# Shaping a nanobody against HypA

The site on hydrogenase maturation factor HypA from Desulfovibrio posed a problem of mixed chemistry. Its helices and loops set hydrophobic side chains among glutamates, arginines and amides, so a binder had to cover greasy surface without leaving polar groups short of water or hydrogen bonds. All structures and binding effects here were computed; no nanobody was made or assayed.

Target sequence: MHEISLVQSLLCMAEEEIFRRNCARLLMARVEYGALSGVVPKALQFCFDAMIQGTPHEGARLELACLPLRLRCPFCGRVFGGQDQDALHLPCPGCGELFGHIVEQGKELILSRLEIL

Starting nanobody: EVQLVESGGGLVQPGGSLRLSCAASGFPIRLYHMSWVRQAPGKGLEWIGVILVFGGTYYNPSLKSLVTISRDNSKNTLYLQMNSLRAEDTATYYCARIGGNYRSRGLGALDIWGQGTTVTVSS

Co-folded model of the target and the binder:
């Protein structure tokens, strides 16, 4: 259900751009998502593929890229991160603090590129 | 056989409202962008707006405040709600399907048309 709503929103945004550019169909959409966004990439891919069947966009590709976490220690100010949510639980590499890390990047969901025809 | 049939036209007083229906058969409207067009007596065709597969709607700027396009995919039916009608809105109203050539937002993109329903706005 959550993935269906996300894909519906992404396709609506893509169609708006296709219409604005006087184009016909989607060929590829690139979505960048944060490690803390709650996106399950395989589920998003499945929903995307299912929802475009029979439409003008049938056969379009979805590219998914996970954006790395960027965290800041509130005690020493060190910026650190990683490719997955596990970095949120690591000690600060500057001072060893385990708690209170501020998430500066990692919650995004961005339609970053379209190829349209 | 692919067919669009409009209904709901008639006589309406100025300031009134009317909802037109367009029943589709032979294809599922959920898979196509769909449009409304009108033609006033003695005039050329005028695009009203479009509803896209995933729900976005876009309207002729001169009509935007007066019209709403919607559809019910389960009934395979397209709707045009018109409000605050004026004498100049007297026309034959057509629903149409956008075909494979999406290079134009204009009338040339429409491949299947209904026969139209007539709306007369008169006191």
């Amino acid at each position: 259900m959550h993935e269906i709503s996300l894909v519906q929103s992404l396709l609506c945004m893509a169609e708006e751009e296709i219409f604005r550019r006087n184009c016909a169909r989607l060929l590829m959409a690139r979505v960048e998502y944060g490690a803390l966004s709650g996106v399950v990439p395989k589920a998003l891919q499945f929903c995307f593929d299912a929802m475009i069947q029979g439409t003008p966009h049938e056969g379009a590709r979805l590219e998914l890229a996970c954006l790395p976490l960027r965290l800041r220690c509130p005690f020493c100010g060190r910026v650190f991160g990683g490719q997955d949510q596990d970095a949120l639980h690591l000690p600060c590499p500057g001072c060893g603090e385990l708690f209170g890390h501020i998430v500066e990047q990692g919650k995004e969901l961005i339609l970053s590129r379209l190829e349209i025809l | 056989e692919v067919q669009l049939v409009e209904s709901g036209g008639g006589l309406v007083q100025p300031g009134g409202s009317l909802r037109l229906s367009c029943a589709a058969s032979g294809f599922p409207i959920r898979l196509y962008h769909m449009s409304w067009v009108r033609q006033a007596p003695g005039k050329g065709l005028e695009w009203i707006g479009v509803i896209l597969v995933f729900g976005g709607t876009y309207y002729n700027p001169s009509l935007k405040s007066l019209v709403t396009i919607s559809r019910d995919n389960s009934k395979n039916t397209l709707y045009l709600q018109m409000n605050s009608l004026r004498a100049e809105d007297t026309a034959t109203y057509y629903c149409a399907r956008i075909g494979g050539n999406y290079r134009s937002r204009g009338l040339g993109a429409l491949d299947i048309w209904g026969q139209g329903t007539t709306v007369t706005v008169s006191s």

Each step ranked a variant against the template, the best design up to that point. All substitutions were in the nanobody, and residues are numbered sequentially along each chain, not by an antibody scheme.

## Step 1: Val53→Thr

Val53→Thr, in CDR2, left predicted affinity about the same. Valine had rested against target Thr55 and Pro56, whereas threonine hydrogen-bonded to target Glu15 through its side chain and backbone. The polar gain may have offset the lost packing, and the template kept valine.

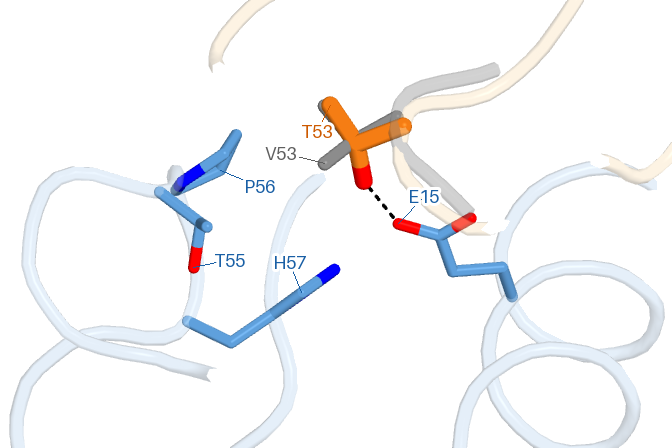
Val53→Thr, with the old side chain gray, the new one orange, and target Glu15, Thr55 and Pro56 blue. These views use one predicted model apiece and draw its polar contacts as dashes; some don't hold up in repeat predictions, and the text doesn't count them.

## Step 2: Phe54→Tyr/Tyr58→Phe

The CDR2 pair Phe54→Tyr/Tyr58→Phe was predicted to bind worse. Phe54 had nestled among target Leu11, Glu15, Met51, Thr55 and His57, its backbone hydrogen-bonding to Gln8 and Glu15. The binder's Tyr58 had covered target Glu16 and Phe19. The variant could not be placed reliably, leaving the cause unclear.

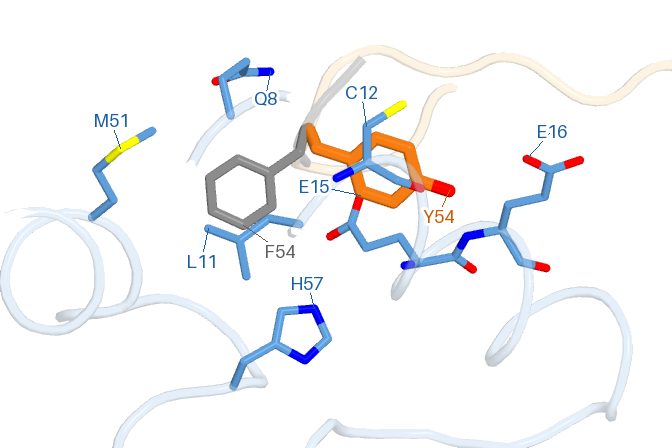
Phe54→Tyr, overlaid on the template's pose, near target Leu11, Glu15 and Met51.

## Step 3: Phe54→Val/Gly56→Tyr

Phe54→Val/Gly56→Tyr was expected to reduce affinity. It shrank a well-surrounded CDR2 side chain and added a ring where glycine had only grazed target Cys12. Lost packing or crowding could have been responsible, but the new geometry was uncertain.

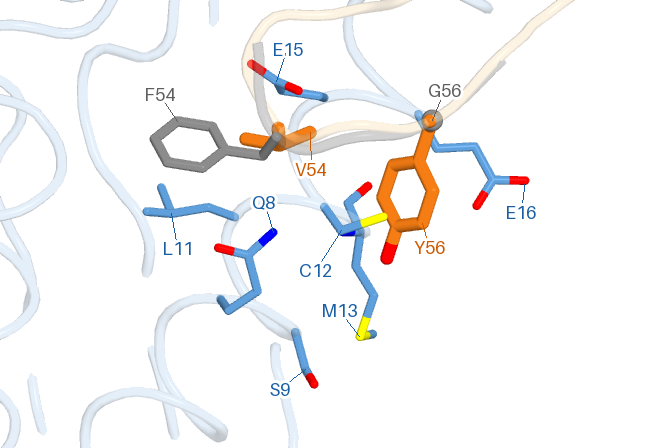
Phe54→Val/Gly56→Tyr, superimposed on the template's pose, beside target Leu11, Cys12 and Glu15.

## Step 4: Phe54→Tyr

With Phe54→Tyr alone, predicted affinity decreased. No dependable pose emerged, but the only difference was a hydroxyl group, which may have been hard to accommodate near target Leu11 and Met51. This substitution could also have accounted for step 2.

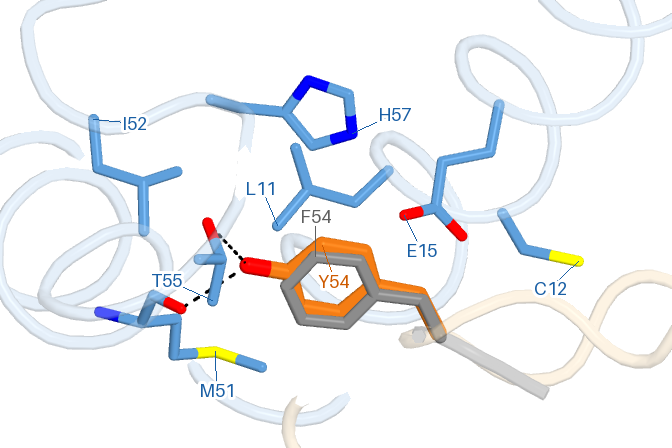
Phe54→Tyr among target Leu11, Met51, Thr55 and His57.

## Step 5: Phe54→Lys/Arg105→Val

Phe54→Lys/Arg105→Val was predicted to diminish binding. Lysine brought a charge to a partly hydrophobic patch, while valine replaced a CDR3 arginine that had merely brushed target Asn22. Losing the ring seemed the likelier cause, though the variant's contacts were unresolved.

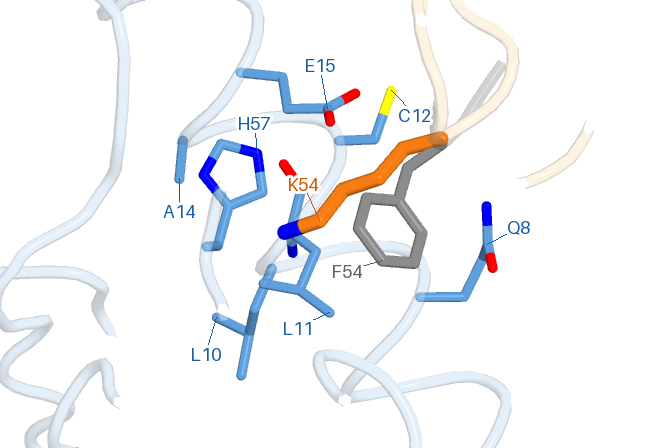
Phe54→Lys, overlaid on the template's pose, near target Gln8, Leu11 and Glu15.

## Step 6: Phe54→Met/Tyr102→Met

Predicted affinity decreased with Phe54→Met/Tyr102→Met. Flexible chains replaced two rings, including the CDR3 tyrosine that had leaned on target Ala24. Hydrophobicity alone may not have replaced phenylalanine's shape, but the pose was uncertain and either substitution could have mattered.

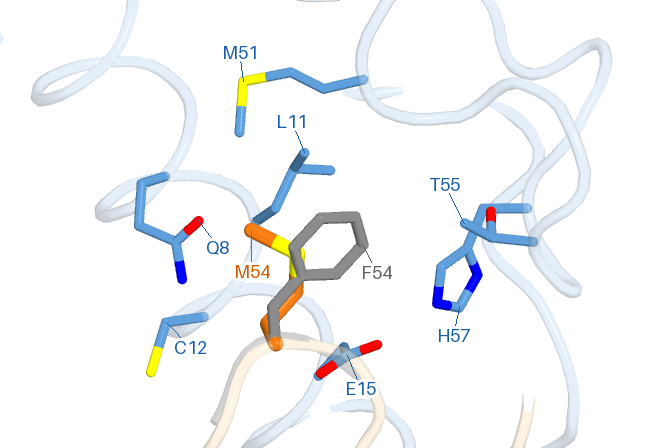
Phe54→Met, superimposed on the template's pose, near target Leu11, Met51 and His57.

## Step 7: Leu31→Ile/Tyr102→Met

Leu31→Ile/Tyr102→Met was predicted to bind worse. Leu31, in CDR1, had touched target Gly54, and Tyr102 had met target Ala24. Without a trustworthy model of the complex, altered branching could not be separated from loss of the ring.

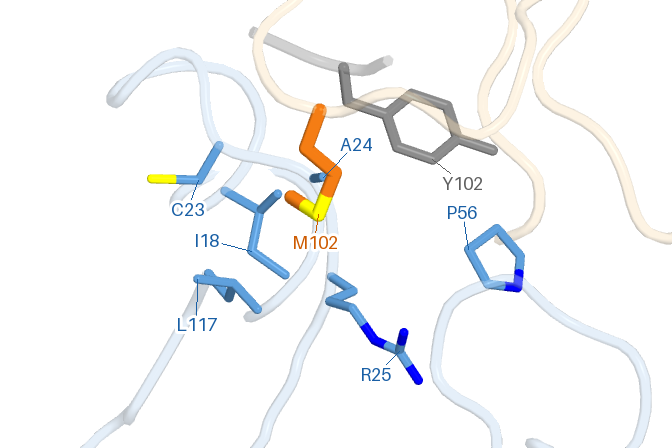
Tyr102→Met, overlaid on the template's pose, beside target Cys23, Ala24 and Arg25.

## Step 8: Val53→Asn

Val53→Asn was expected to reduce affinity. Valine had contacted target Thr55 and Pro56; asparagine's placement was uncertain. Since polar threonine had been tolerated, the missing feature may have been the β-branched shape it shares with valine. The starting nanobody remained the template.

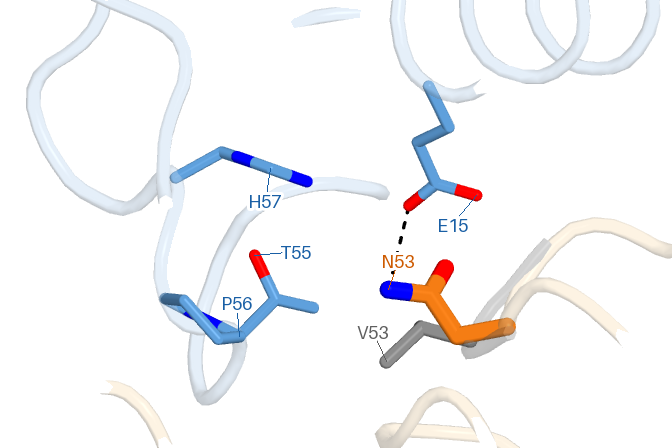
Val53→Asn near target Glu15, Thr55 and Pro56.

## Step 9: Tyr58→Leu

Tyr58→Leu was predicted to boost binding, and the variant became the template. Leucine kept contact with target Phe19 and exchanged Glu16 for Arg20. Elsewhere, binder His33, Leu52 and Phe54 gained packing against target Glu15, Glu16 and Cys12, respectively, while Phe54 left target His57. The benefit may therefore have come from a wider resettling of the interface.

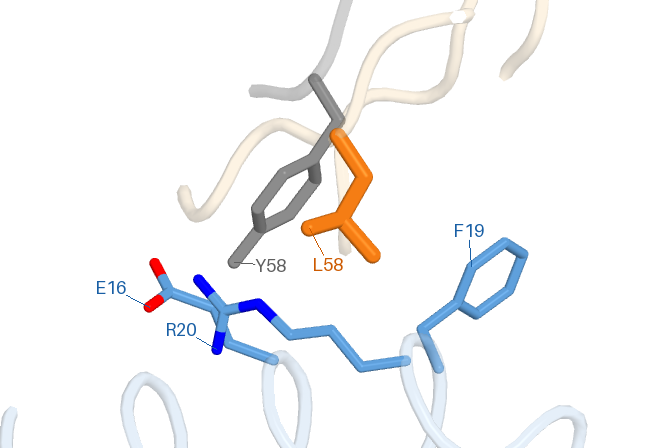
Tyr58→Leu beside target Glu16, Phe19 and Arg20.

## Step 10: Gly56→Asn/Ser104→Val

Predicted affinity decreased sharply with Gly56→Asn/Ser104→Val, and the pair was dropped. Gly56 had skimmed target Cys12 and Glu16, while Ser104, in CDR3, had lacked a steady partner. No reliable pose was obtained. Glycine permits tight turns and close approaches, so replacing it may have strained CDR2.

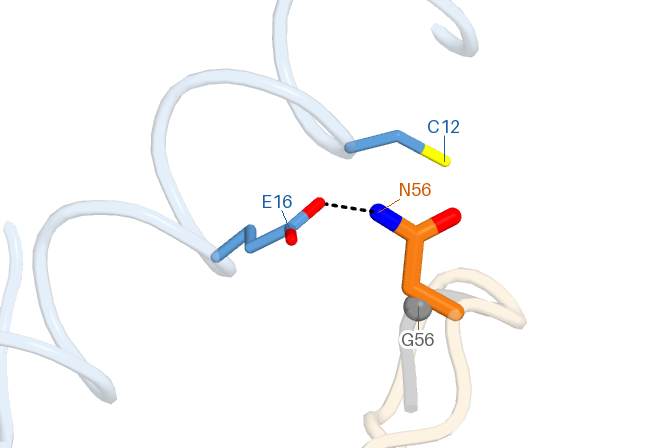
Gly56→Asn near target Cys12 and Glu16.

## Step 11: Leu58→Phe/Ser104→Val

Leu58→Phe/Ser104→Val was expected to enhance affinity, and both substitutions were carried forward. Phe58 lay against target Glu16 and Phe19, giving up Arg20. Unlike serine, Val104 packed against target Ile18 and Phe19 and formed a backbone-to-backbone hydrogen bond with Cys23.

The binder's framework Trp47 also reached target Phe19, and Phe54 gained packing with target Gln8 and His57, although binder His33 and Leu52 lost contacts. Valine plausibly anchored CDR3 on hydrophobic surface, but neither substitution was tested alone. Its presence here pointed to Asn56 as the likelier liability in step 10.

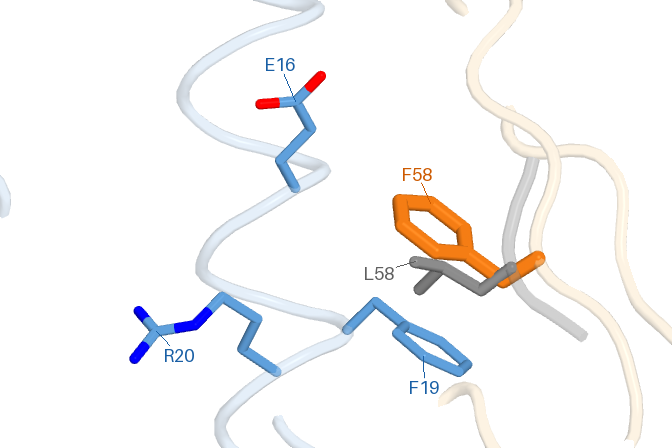
Leu58→Phe beside target Glu16, Phe19 and Arg20.

## Step 12: Phe58→Tyr/Tyr102→Gly

With Phe58→Tyr/Tyr102→Gly, predicted affinity increased, giving a new template. Tyr58 retained target Phe19 but not Glu16, and Gly102, like the tyrosine before it, hardly met target Cys23 and Ala24. Binder Arg105 lost a hydrogen bond to the backbone of target Phe19. These contacts did not explain the gain; glycine may have let CDR3 settle more comfortably.

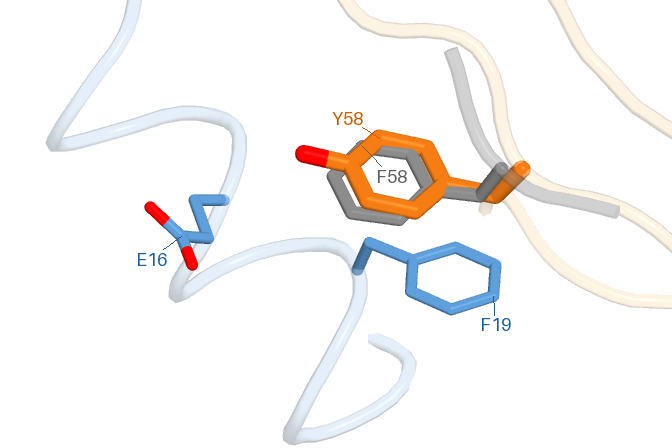
Phe58→Tyr near target Glu16 and Phe19.

## Step 13: Pro28→Ile

Pro28→Ile made no appreciable difference to predicted binding and was not kept. Neither residue at this CDR1 position held a lasting contact with the target.

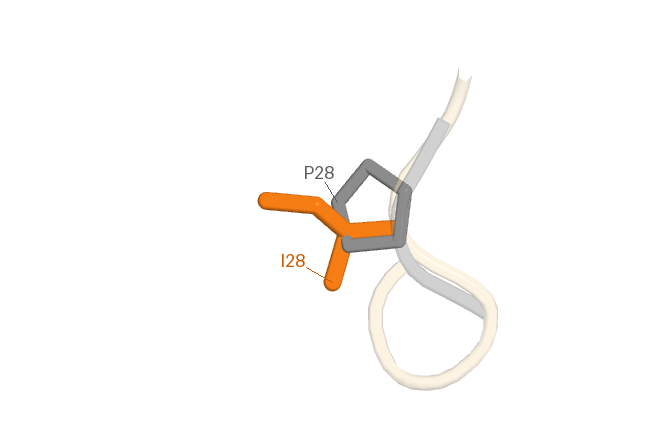
Pro28→Ile, with no target residue close enough to be drawn.

## Step 14: Arg105→Asn

Arg105→Asn was predicted to bind about as well as the template, which stayed unchanged. Both residues packed against target Phe19 and Asn22 and hydrogen-bonded to Asn22 through their backbone, suggesting that the positive charge was dispensable.

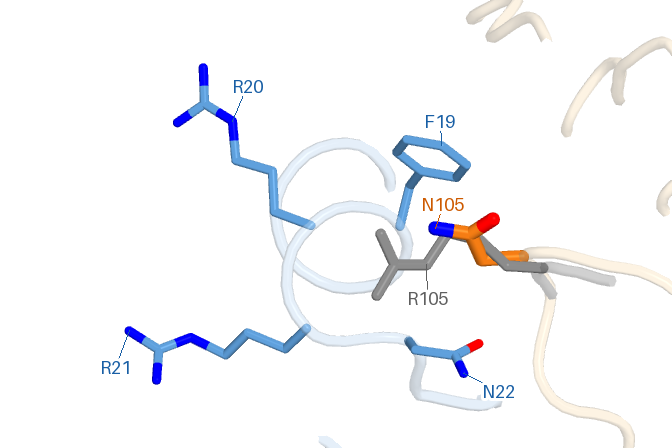
Arg105→Asn beside target Phe19 and Asn22.

## Step 15: Leu31→Ile/Leu52→Ile

Leu31→Ile/Leu52→Ile was predicted to diminish binding greatly and was set aside. Ile31 kept target Gly54 and added Thr55, Ile52 in CDR2 still met target Glu15, and binder Arg105 regained its bond to the target's Phe19 backbone. Nothing in these contacts accounted for the loss, though branching closer to the backbone may have strained either loop.

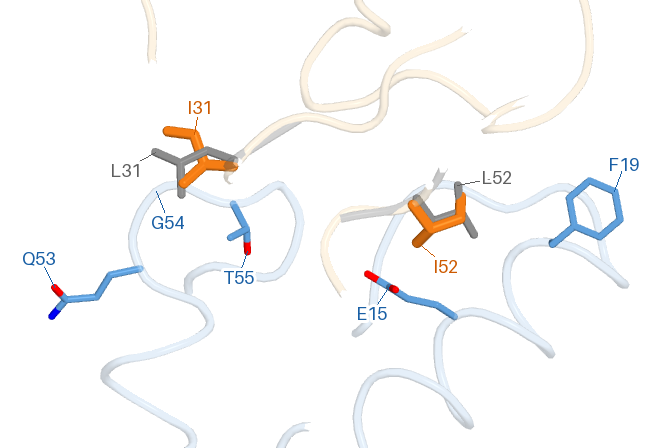
Leu31→Ile/Leu52→Ile near target Glu15, Gly54 and Thr55.

## Step 16: Arg103→Ser

Arg103→Ser, in CDR3, left predicted affinity essentially unchanged. Serine preserved packing against target Asn22 and Cys23 and added a hydrogen bond to Asn22, which may only have replaced one to water. The template kept arginine.

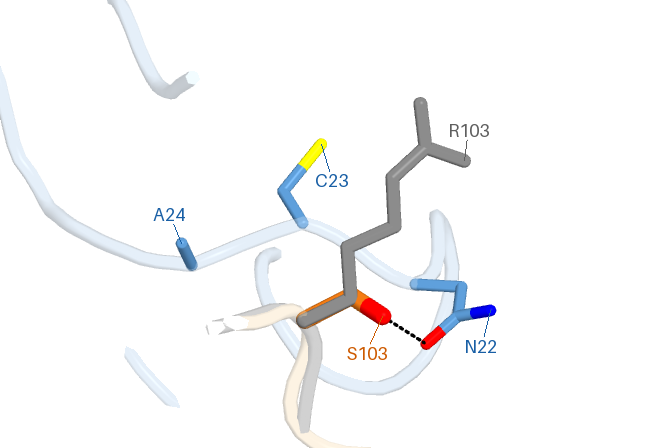
Arg103→Ser beside target Asn22, Cys23 and Ala24.

## What the predictions favored

The best design came from step 12 and was predicted to bind far better than the start. Because position 58 had returned to tyrosine, it differed only by Tyr102→Gly/Ser104→Val.

Final nanobody: EVQLVESGGGLVQPGGSLRLSCAASGFPIRLYHMSWVRQAPGKGLEWIGVILVFGGTYYNPSLKSLVTISRDNSKNTLYLQMNSLRAEDTATYYCARIGGNGRVRGLGALDIWGQGTTVTVSS

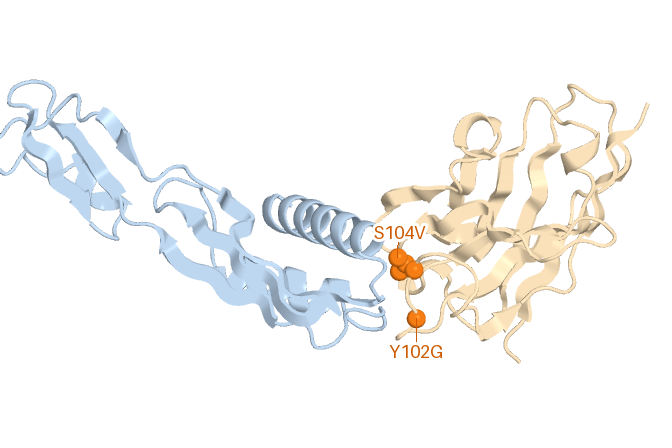
The final complex, with HypA pale blue, the nanobody pale orange and the side chains that differ from the start as orange spheres.

The predictions favored a binder that covered two hydrophobic patches and secured each with backbone hydrogen bonds. At one, binder Phe54 set a plain aromatic ring against target Leu11 and Met51, with β-branched valine or threonine beside it at position 53. At the other, binder Trp47, Val50, Tyr58 and a compact, nonpolar Val104 gathered around target Phe19. Position 58 accepted leucine or a ring, depending on context, and the best design paired Val104 with glycine at 102. Binder positions 103 and 105 each tolerated a smaller, neutral residue.

The predictions argued against replacing Phe54 or placing asparagine at 53. Side chains at 56, methionine at 102, valine at 105 and isoleucine at 31 or 52 also warranted caution, though that evidence came only from paired substitutions.